# Design review: a minibinder against the membrane-bound lysozyme inhibitor of c-type lysozyme

The starting design was a 94-residue minibinder that laid its first two helices against strands and loops of the target, the membrane-bound lysozyme inhibitor of c-type lysozyme from Enterobacterales. All structures and binding effects described here were computed, not measured.

Target sequence: MQYLKGCLLLALLYNANSFAETVNVLLRCENGVHAMMKDHKLSVEGMFNLPFEHVESNTSEQTTLVFADAHVEAKILLRHADTKFFLQDSDGRWIHCKANRITP

Starting design: MSEEERFKVRIKLYLSSMKKRGPESEEEYREPMERLARVLIKFESERLPEGASEEERRRMEEEVYRMVERVAKLSWEEFSRKSSEELLRILEEG

Backbone model:
């Protein structure tokens, strides 16, 4: 029982990182921005192509991913219940993006 | 959404994305501003009509550099404190 609970916790932490590293999607956001999350990078309409940096938060409800280089940062939120993606906009609000899977 | 509205959304997103990763010195400020100019030239180039002349392209690029110069006059502290909307107004006001 105890080791099973410990394994479950490790799996949750591991899954957050694995999810960020393996998810390949095209994103069409409600503010008109188009983005692509592929090969551990986030590209946004040719503005930037940012490597995945870290998981900012990972709760049972949602995961927040940070993509960044030396000068530029962007964030994606994944809501787990319905697998919805959100891009953080210029005002810090979460804007819903329609996601289409990309074949690796 | 109109092409103008989408253009402004993209610029504001880029500006806000820069503000989160500020340079540690004024010398480092030049590189982010040069990158901003390249991004704006790319966006404006997408909006040029087919068959635009070399002179029209040069005028567009000169205007972008003037826009960026208006923002680059701000210290990093001033830049980072302003909203993306305020920065957009500074870019647009000649």
């Amino acid at each position: 029982m105890q080791y099973l609970k410990g394994c479950l916790l490790l799996a949750l932490l591991y899954n957050a990182n694995s999810f960020a590293e393996t998810v390949n999607v095209l994103l069409r956001c409600e503010n008109g921005v188009h983005a692509m999350m592929k090969d551990h990078k986030l590209s946004v309409e040719g503005m930037f192509n940012l490597p995945f940096e870290h998981v900012e938060s990972n709760t049972s409800e949602q995961t927040t991913l940070v993509f960044a280089d030396a000068h530029v940062e962007a964030k994606i939120l994944l809501r787990h219940a319905d697998t919805k993606f959100f891009l953080q906009d210029s005002d810090g609000r979460w804007i819903h993006c329609k996601a289409n899977r990309i074949t690796p | 959404m109109s092409e103008e509205e989408r253009f402004k959304v993209r610029i504001k997103l880029y500006l806000s994305s820069m503000k989160k990763r500020g340079p540690e010195s004024e010398e480092e400020y030049r590189e982010p501003m040069e990158r901003l100019a390249r991004v704006l030239i790319k966006f404006e180039s997408e909006r040029l009509p087919e068959g635009a002349s070399e002179e029209e392209r040069r005028r567009m690029e000169e205007e972008v550099y003037r826009m960026v110069e208006r923002v680059a006059k701000l210290s990093w502290e001033e830049f980072s404190r302003k909203s993306s909307e305020e920065l957009l107004r500074i870019l647009e006001e000649g």

Helix 1 supplied most of the interface. Binder R6 and R10 formed salt bridges with target E45, while binder L13 and Y14 covered a largely nonpolar surface including target V33, M47, F48 and V72. Further along, binder S17 hydrogen-bonded to the backbone of target E73, and binder R21 paired with target E53 and E73. Helix 2 lay against target G46, M47 and the loop from D69 to V72.

Each design was made from the best one so far, the incumbent, and its substitutions were carried forward only if it displaced that incumbent.

## Helix 1 and the N-terminus

Y14H changed the binder tyrosine that rested against target M47, F48 and V72. Predicted affinity was essentially unchanged, and the starting design remained the incumbent. Histidine only grazed the same residues, suggesting that a smaller aromatic ring could serve here even with looser contact.

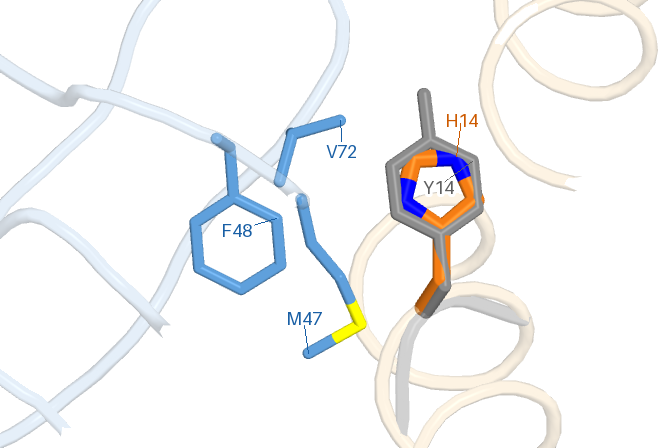
Y14H beside target M47, F48 and V72, with the old side chain in gray, the new one in orange and target residues in blue. Each close-up shows one of several predicted models, with close polar atoms joined by dashes; the discussion ignores those that don't recur across predictions.

L13V shortened the binder leucine that lay against target V33 and D89. This design was predicted to bind worse. Valine made only glancing contact with target N31, V33 and M47. It probably lacked the reach to fill the space, and its branching close to the backbone is also less suited to a helix.

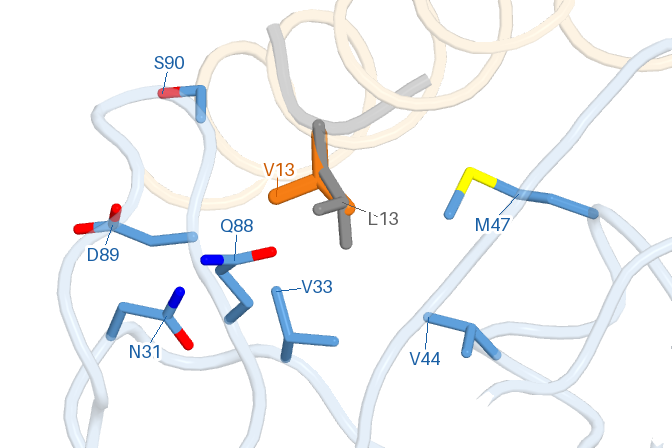
L13V with the surrounding target residues, including N31, V33, M47 and D89.

R21K exchanged one basic residue for another where the binder's arginine bridged to target E53 and E73 and leaned on H71 and V72. Predicted affinity increased, and the design became the incumbent. K21 itself held no steady contact in this model. Instead, binder K19 took up a salt bridge with target E53 and a backbone hydrogen bond with H71, while binder K20 let go of target E73 and Q88. The gain may therefore have come from a reseating of this end of the helix.

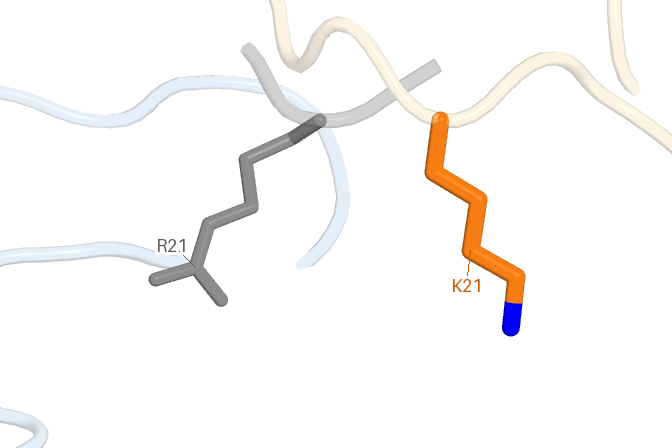
R21K, with the old binder laid onto the new pose and no target residue near enough to draw.

L15I altered a helix 1 leucine that had no lasting contact with the target. The substitution was predicted to diminish binding and was dropped. Isoleucine also stayed clear of the target, but binder R10 lost its hydrogen bond to the backbone of target E45. A beta-branched residue may have disturbed the helix enough to affect the interface indirectly.

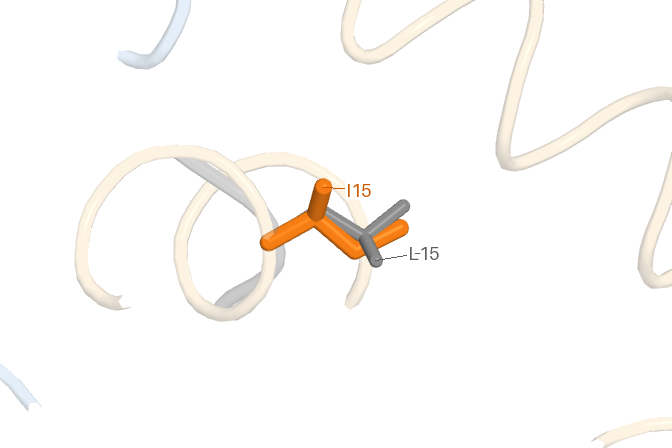
L15I on helix 1, with no target residue close enough to show.

Y14L put an aliphatic side chain in place of the binder ring that covered target M47, F48 and V72. It was predicted to destabilize the complex. Leucine retained only F48, and binder R10 lost its hold on target E45, including the salt bridge. Since histidine had been tolerated, a flat ring seemed to matter more here than hydrophobicity alone.

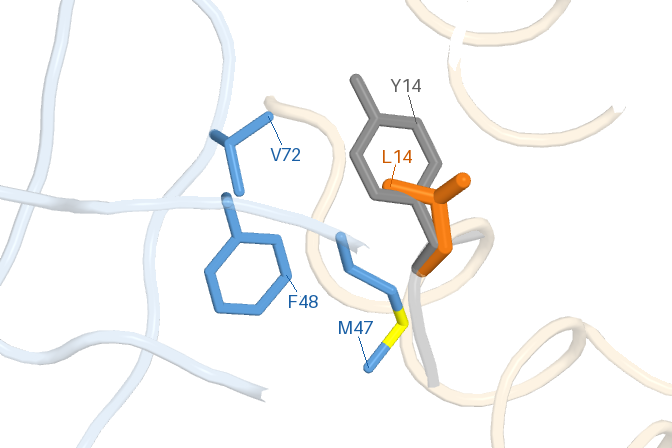
Y14L next to target M47, F48 and V72.

M1Y replaced the binder's N-terminal methionine, which sat in a loop against target N31. Predicted affinity decreased. Tyrosine reached both N31 and G32 of the target, and binder R6 gained a hydrogen bond to target H34. However, binder L13 came away from target M47, and binder K19 lost its bonds to target E53 and H71. Extra contact at the edge apparently did not repay the losses elsewhere.

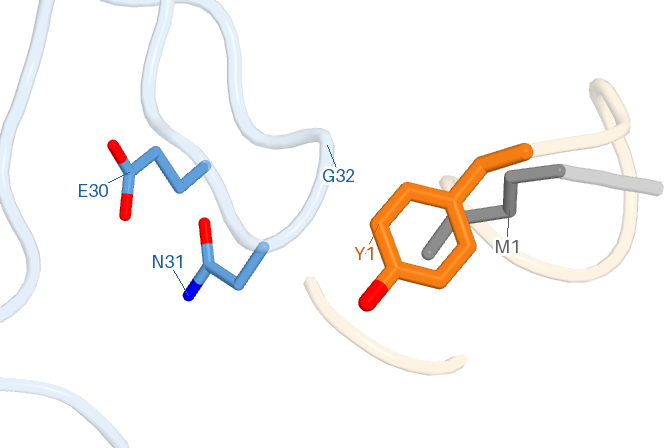
M1Y near target E30, N31 and G32.

R10S removed the binder arginine that lay across target E45 and M47, bonding to both the carboxylate and the backbone of E45. The design was predicted to bind far worse. Serine still touched both residues but made neither bond, and binder L13 shifted from target V33 and M47 to F48. A long, basic side chain probably suited this spot because it offered a hydrocarbon stem to the methionine and a positive charge near the glutamate.

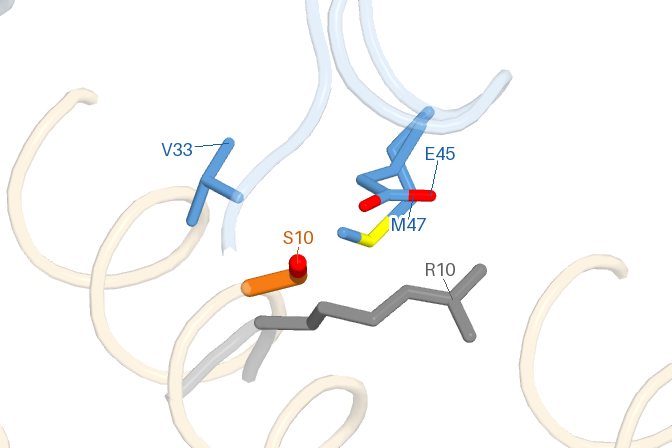
R10S with target V33, E45 and M47.

Y14N placed a small amide where the binder's tyrosine met target M47, F48 and V72. Predicted affinity decreased sharply. The binder could not be placed reliably, so no new contacts could be read. Together with the histidine and leucine results, this suggested that the nonpolar patch was poorly served by a short, polar side chain without a ring.

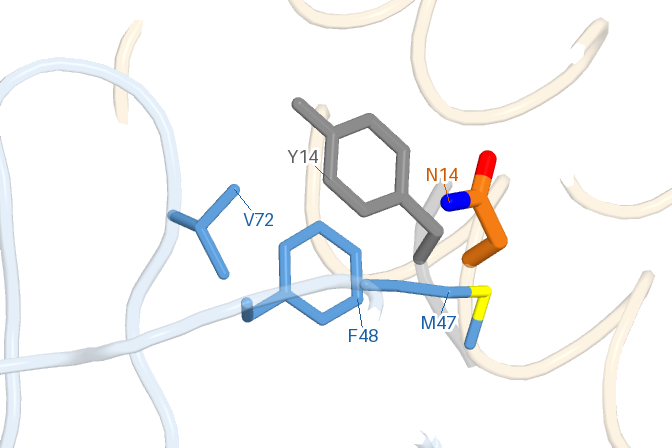
Y14N and target M47, F48 and V72.

Y14L/K19E/R35Q changed both helices. Binder Y14 had covered target M47, F48 and V72, binder K19 had paired with target E53 and contacted H71 and V72, and binder R35 had paired with target D69 and touched V72. The combination was predicted to destabilize the complex severely, and the R21K design stayed the incumbent. No dependable binding mode emerged. Reversing one positive charge and removing another near acidic target residues plausibly added to the cost already seen for Y14L, although the separate shares were unknown.

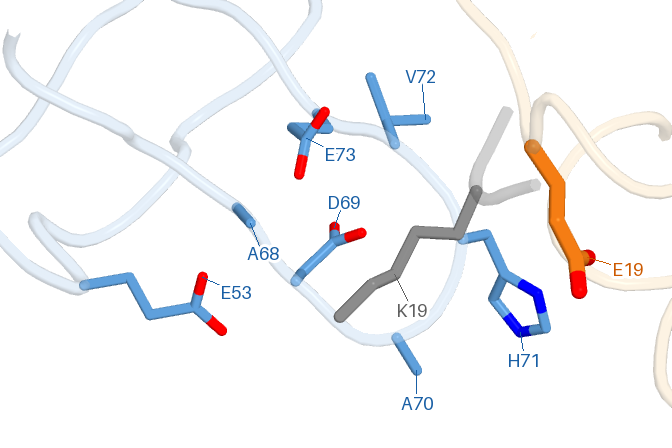
K19E, from Y14L/K19E/R35Q, with target E53 and the stretch from A68 to E73.

## The target's D69 to E73 stretch

P32G replaced the helix 2 proline that rested on target H71. It was predicted to boost binding and joined R21K in the incumbent. Glycine only brushed H71, but binder S17 settled against target V72, and binder K20 regained target E73 and Q88. Binder K19 meanwhile released target E53 and H71. Removing the rigid proline ring may have given helix 1 room to sit more favorably against this stretch.

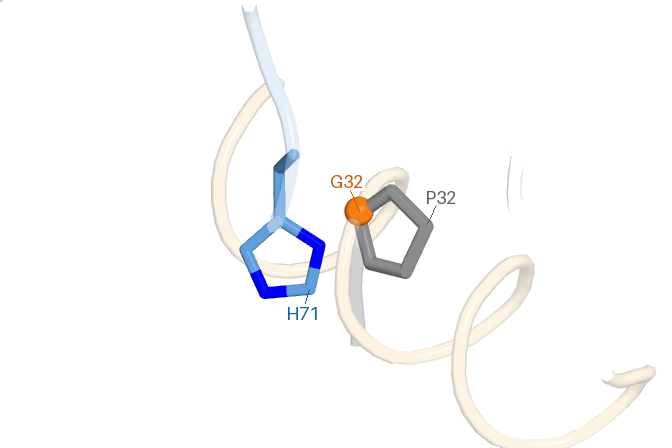
P32G opposite target H71.

G32N added a side chain to that binder glycine, which had made only faint contact with target H71. The resulting design was predicted to bind worse. Asparagine pressed against H71 and hydrogen-bonded to it, while binder S17 lost its side-chain hydrogen bond to the backbone of target E73. Both proline and asparagine touched H71 more than glycine did, so leaving space here was probably worth more than filling it.

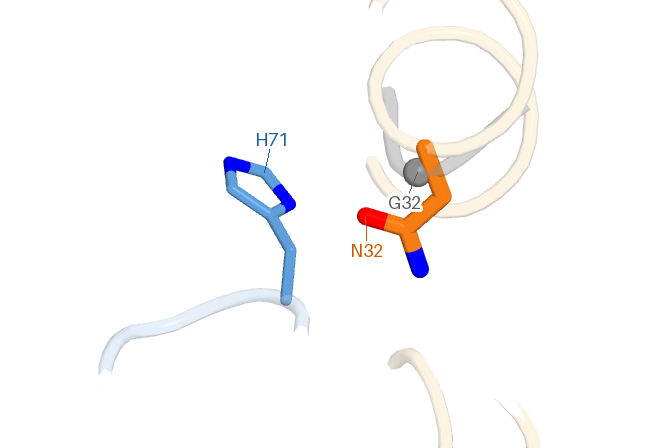
G32N in the binder, beside target H71.

S17R enlarged the binder serine that touched target V72 and bonded to the backbone of E73 through both its own backbone and its hydroxyl. The substitution was predicted to diminish binding greatly. Arginine kept the backbone pairing and found hydrogen bonds to target Q88 and the backbone of D89, but the hydroxyl bond was gone and binder K20 lost its bond to Q88. With the two backbones so close, a small side chain likely fitted better.

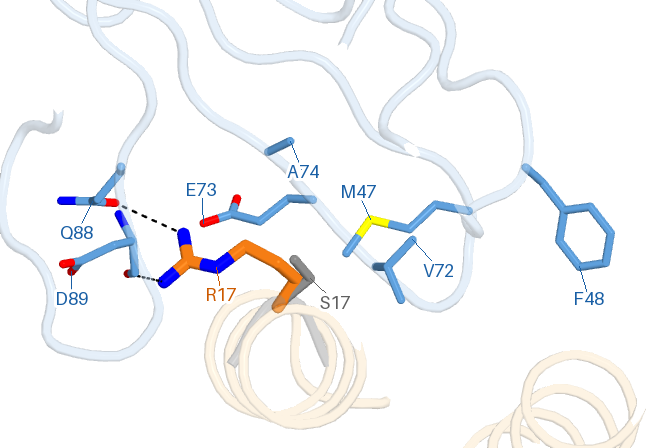
S17R among target residues including V72, E73, Q88 and D89.

R35N shortened the helix 2 arginine that formed a salt bridge with target D69 and lay against H71. Predicted affinity stayed about level, so the incumbent kept its arginine. Asparagine scarcely reached H71, although binder E31 moved into contact with it. The salt bridge appeared to contribute little on balance, as is common for charge pairs that compete with water.

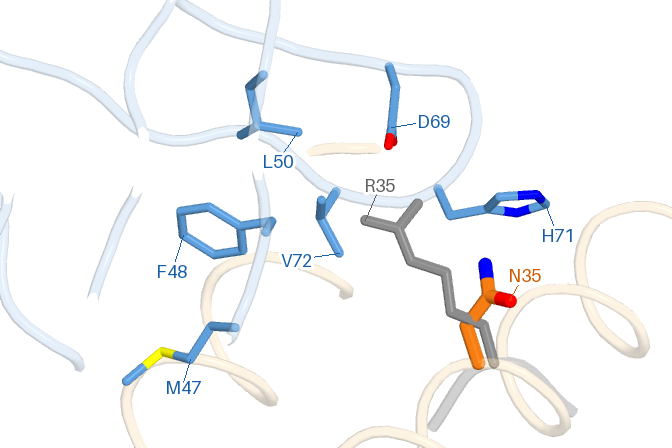
R35N with nearby target residues, including D69, H71 and V72.

## The E45 and H71 flanks

R10P put proline into helix 1, where the incumbent's arginine now held steady contact only with target M47. This design was predicted to bind much worse. Proline touched target E45 and M47, but binder V9 slid from target N31 to V33, and binder L13 lost target V33 and D89. Proline cannot donate a backbone hydrogen bond, and it probably distorted the helix that presented those residues.

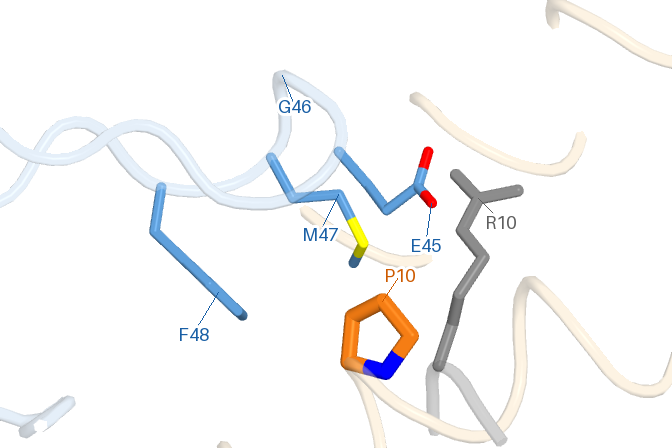
R10P alongside target E45, G46, M47 and F48.

R6Q/E28N/F43L spanned both flanks. Binder R6 had been skimming target G32 and E45, binder E28 had been just within reach of target A70 and H71, and binder F43 had rested on target G46 and M47. The combination was predicted to stabilize the complex, and all three substitutions entered the incumbent.

Binder N28 hydrogen-bonded to target H71 and the backbone of A70, whereas Q6 had no persistent contact and L43 only grazed target G46. Binder S17 lost its side-chain bond to target E73, and binder K20 its bond to target Q88. The new asparagine bonds were a plausible source of the gain, as was removing a negative charge near an acidic stretch, but no design separated the three substitutions.

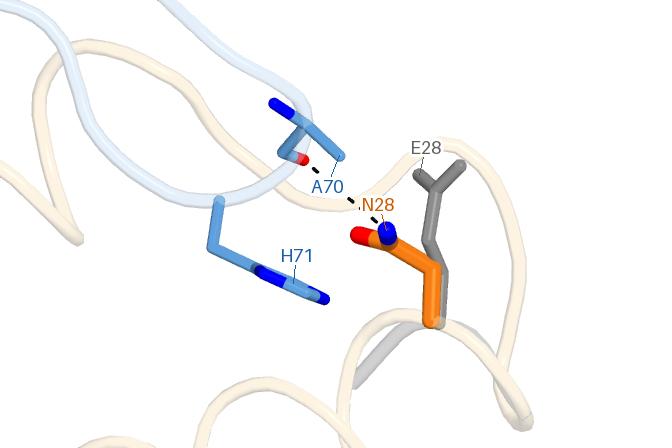
E28N, from R6Q/E28N/F43L, with target A70 and H71.

R10I swapped the binder arginine lying on target M47 for a branched nonpolar residue. Predicted affinity decreased, and arginine was retained. Isoleucine contacted target E45 and M47, and the side-chain bonds of binder S17 and K20 returned, but binder L13 lost target M47 and binder K42 lost target G46. Serine, proline and isoleucine had all touched M47, so arginine's advantage presumably lay in its length, charge or helix preference, even without a steady salt bridge.

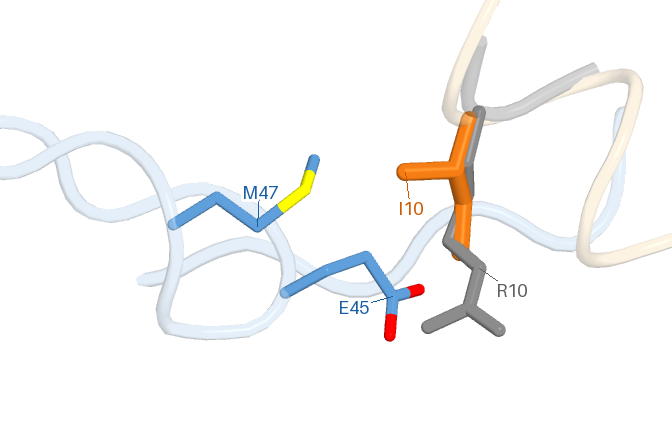
R10I next to target E45 and M47.

S17I/K21Y/N28F changed three polar binder residues around the target's H71 loop. S17 had touched target V72 and paired with the backbone of E73, and N28 had bonded to target A70 and H71. K21 had by now formed a salt bridge with target E53 and a hydrogen bond to the backbone of D69, lying along A70 to V72. The design was predicted to bind far worse and yielded no trustworthy arrangement on the target. Bulky, less polar side chains likely crowded the loop and removed its bonding partners, though no single substitution could be blamed.

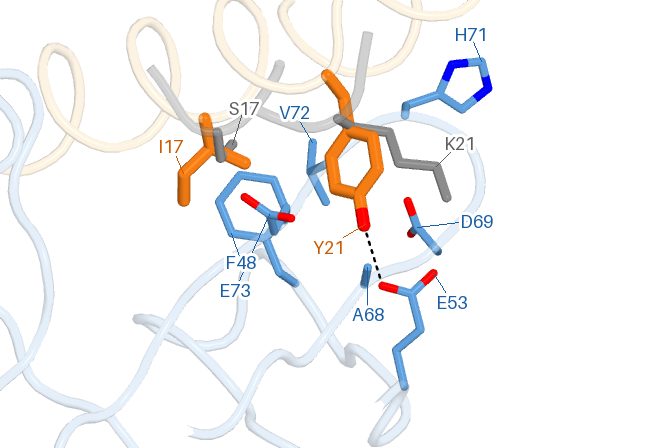
K21Y and S17I with target residues including E53, D69, H71, V72 and E73.

K20Y replaced the binder lysine that lay against target E73 and Q88. It was predicted to destabilize the complex and was not kept. Tyrosine went to target H71 instead, binder K19 paired with that residue's backbone, and binder K21 lost its contacts with target D69, A70 and H71. The ring seemed to shift this end of the helix, displacing the neighboring lysine from the loop.

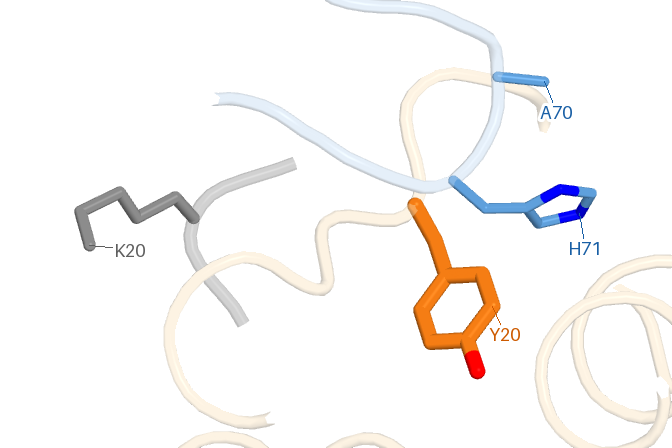
K20Y near target A70 and H71, with the old binder laid onto the new pose.

## The interface as a whole

The best design carried R6Q/R21K/E28N/P32G/F43L. It was predicted to bind far better than the starting design, and its interface was modelled with confidence.

Final design: MSEEEQFKVRIKLYLSSMKKKGPESEENYREGMERLARVLIKLESERLPEGASEEERRRMEEEVYRMVERVAKLSWEEFSRKSSEELLRILEEG

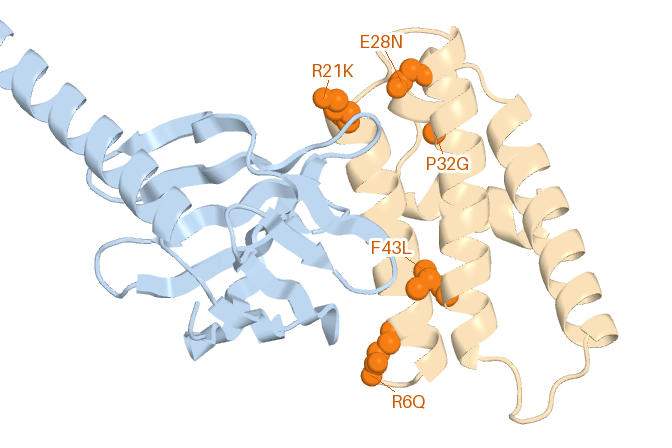
The whole final complex, with the target in pale blue, the binder in pale orange and side chains that differ from the start as orange spheres.

The predictions favored an undisturbed helix 1 over target V33, M47, F48 and V72, with arginine at binder position 10, leucine at 13 and an aromatic ring at 14. Toward the target's acidic side, they favored a small serine at binder position 17 against the E73 backbone, followed by lysines at 20 and 21. On helix 2, they preferred glycine at 32 opposite target H71. Asparagine at binder position 28 bonded to the same loop but was supported only as part of a combination, and the salt bridge from binder R35 appeared dispensable.

The predictions argued against proline or beta-branched residues at the helix 1 positions tried, loss of the ring at 14, and added bulk near target H71 to E73. New contacts often came at the expense of existing ones, so a substitution was best judged by how the whole of helix 1 sat afterward.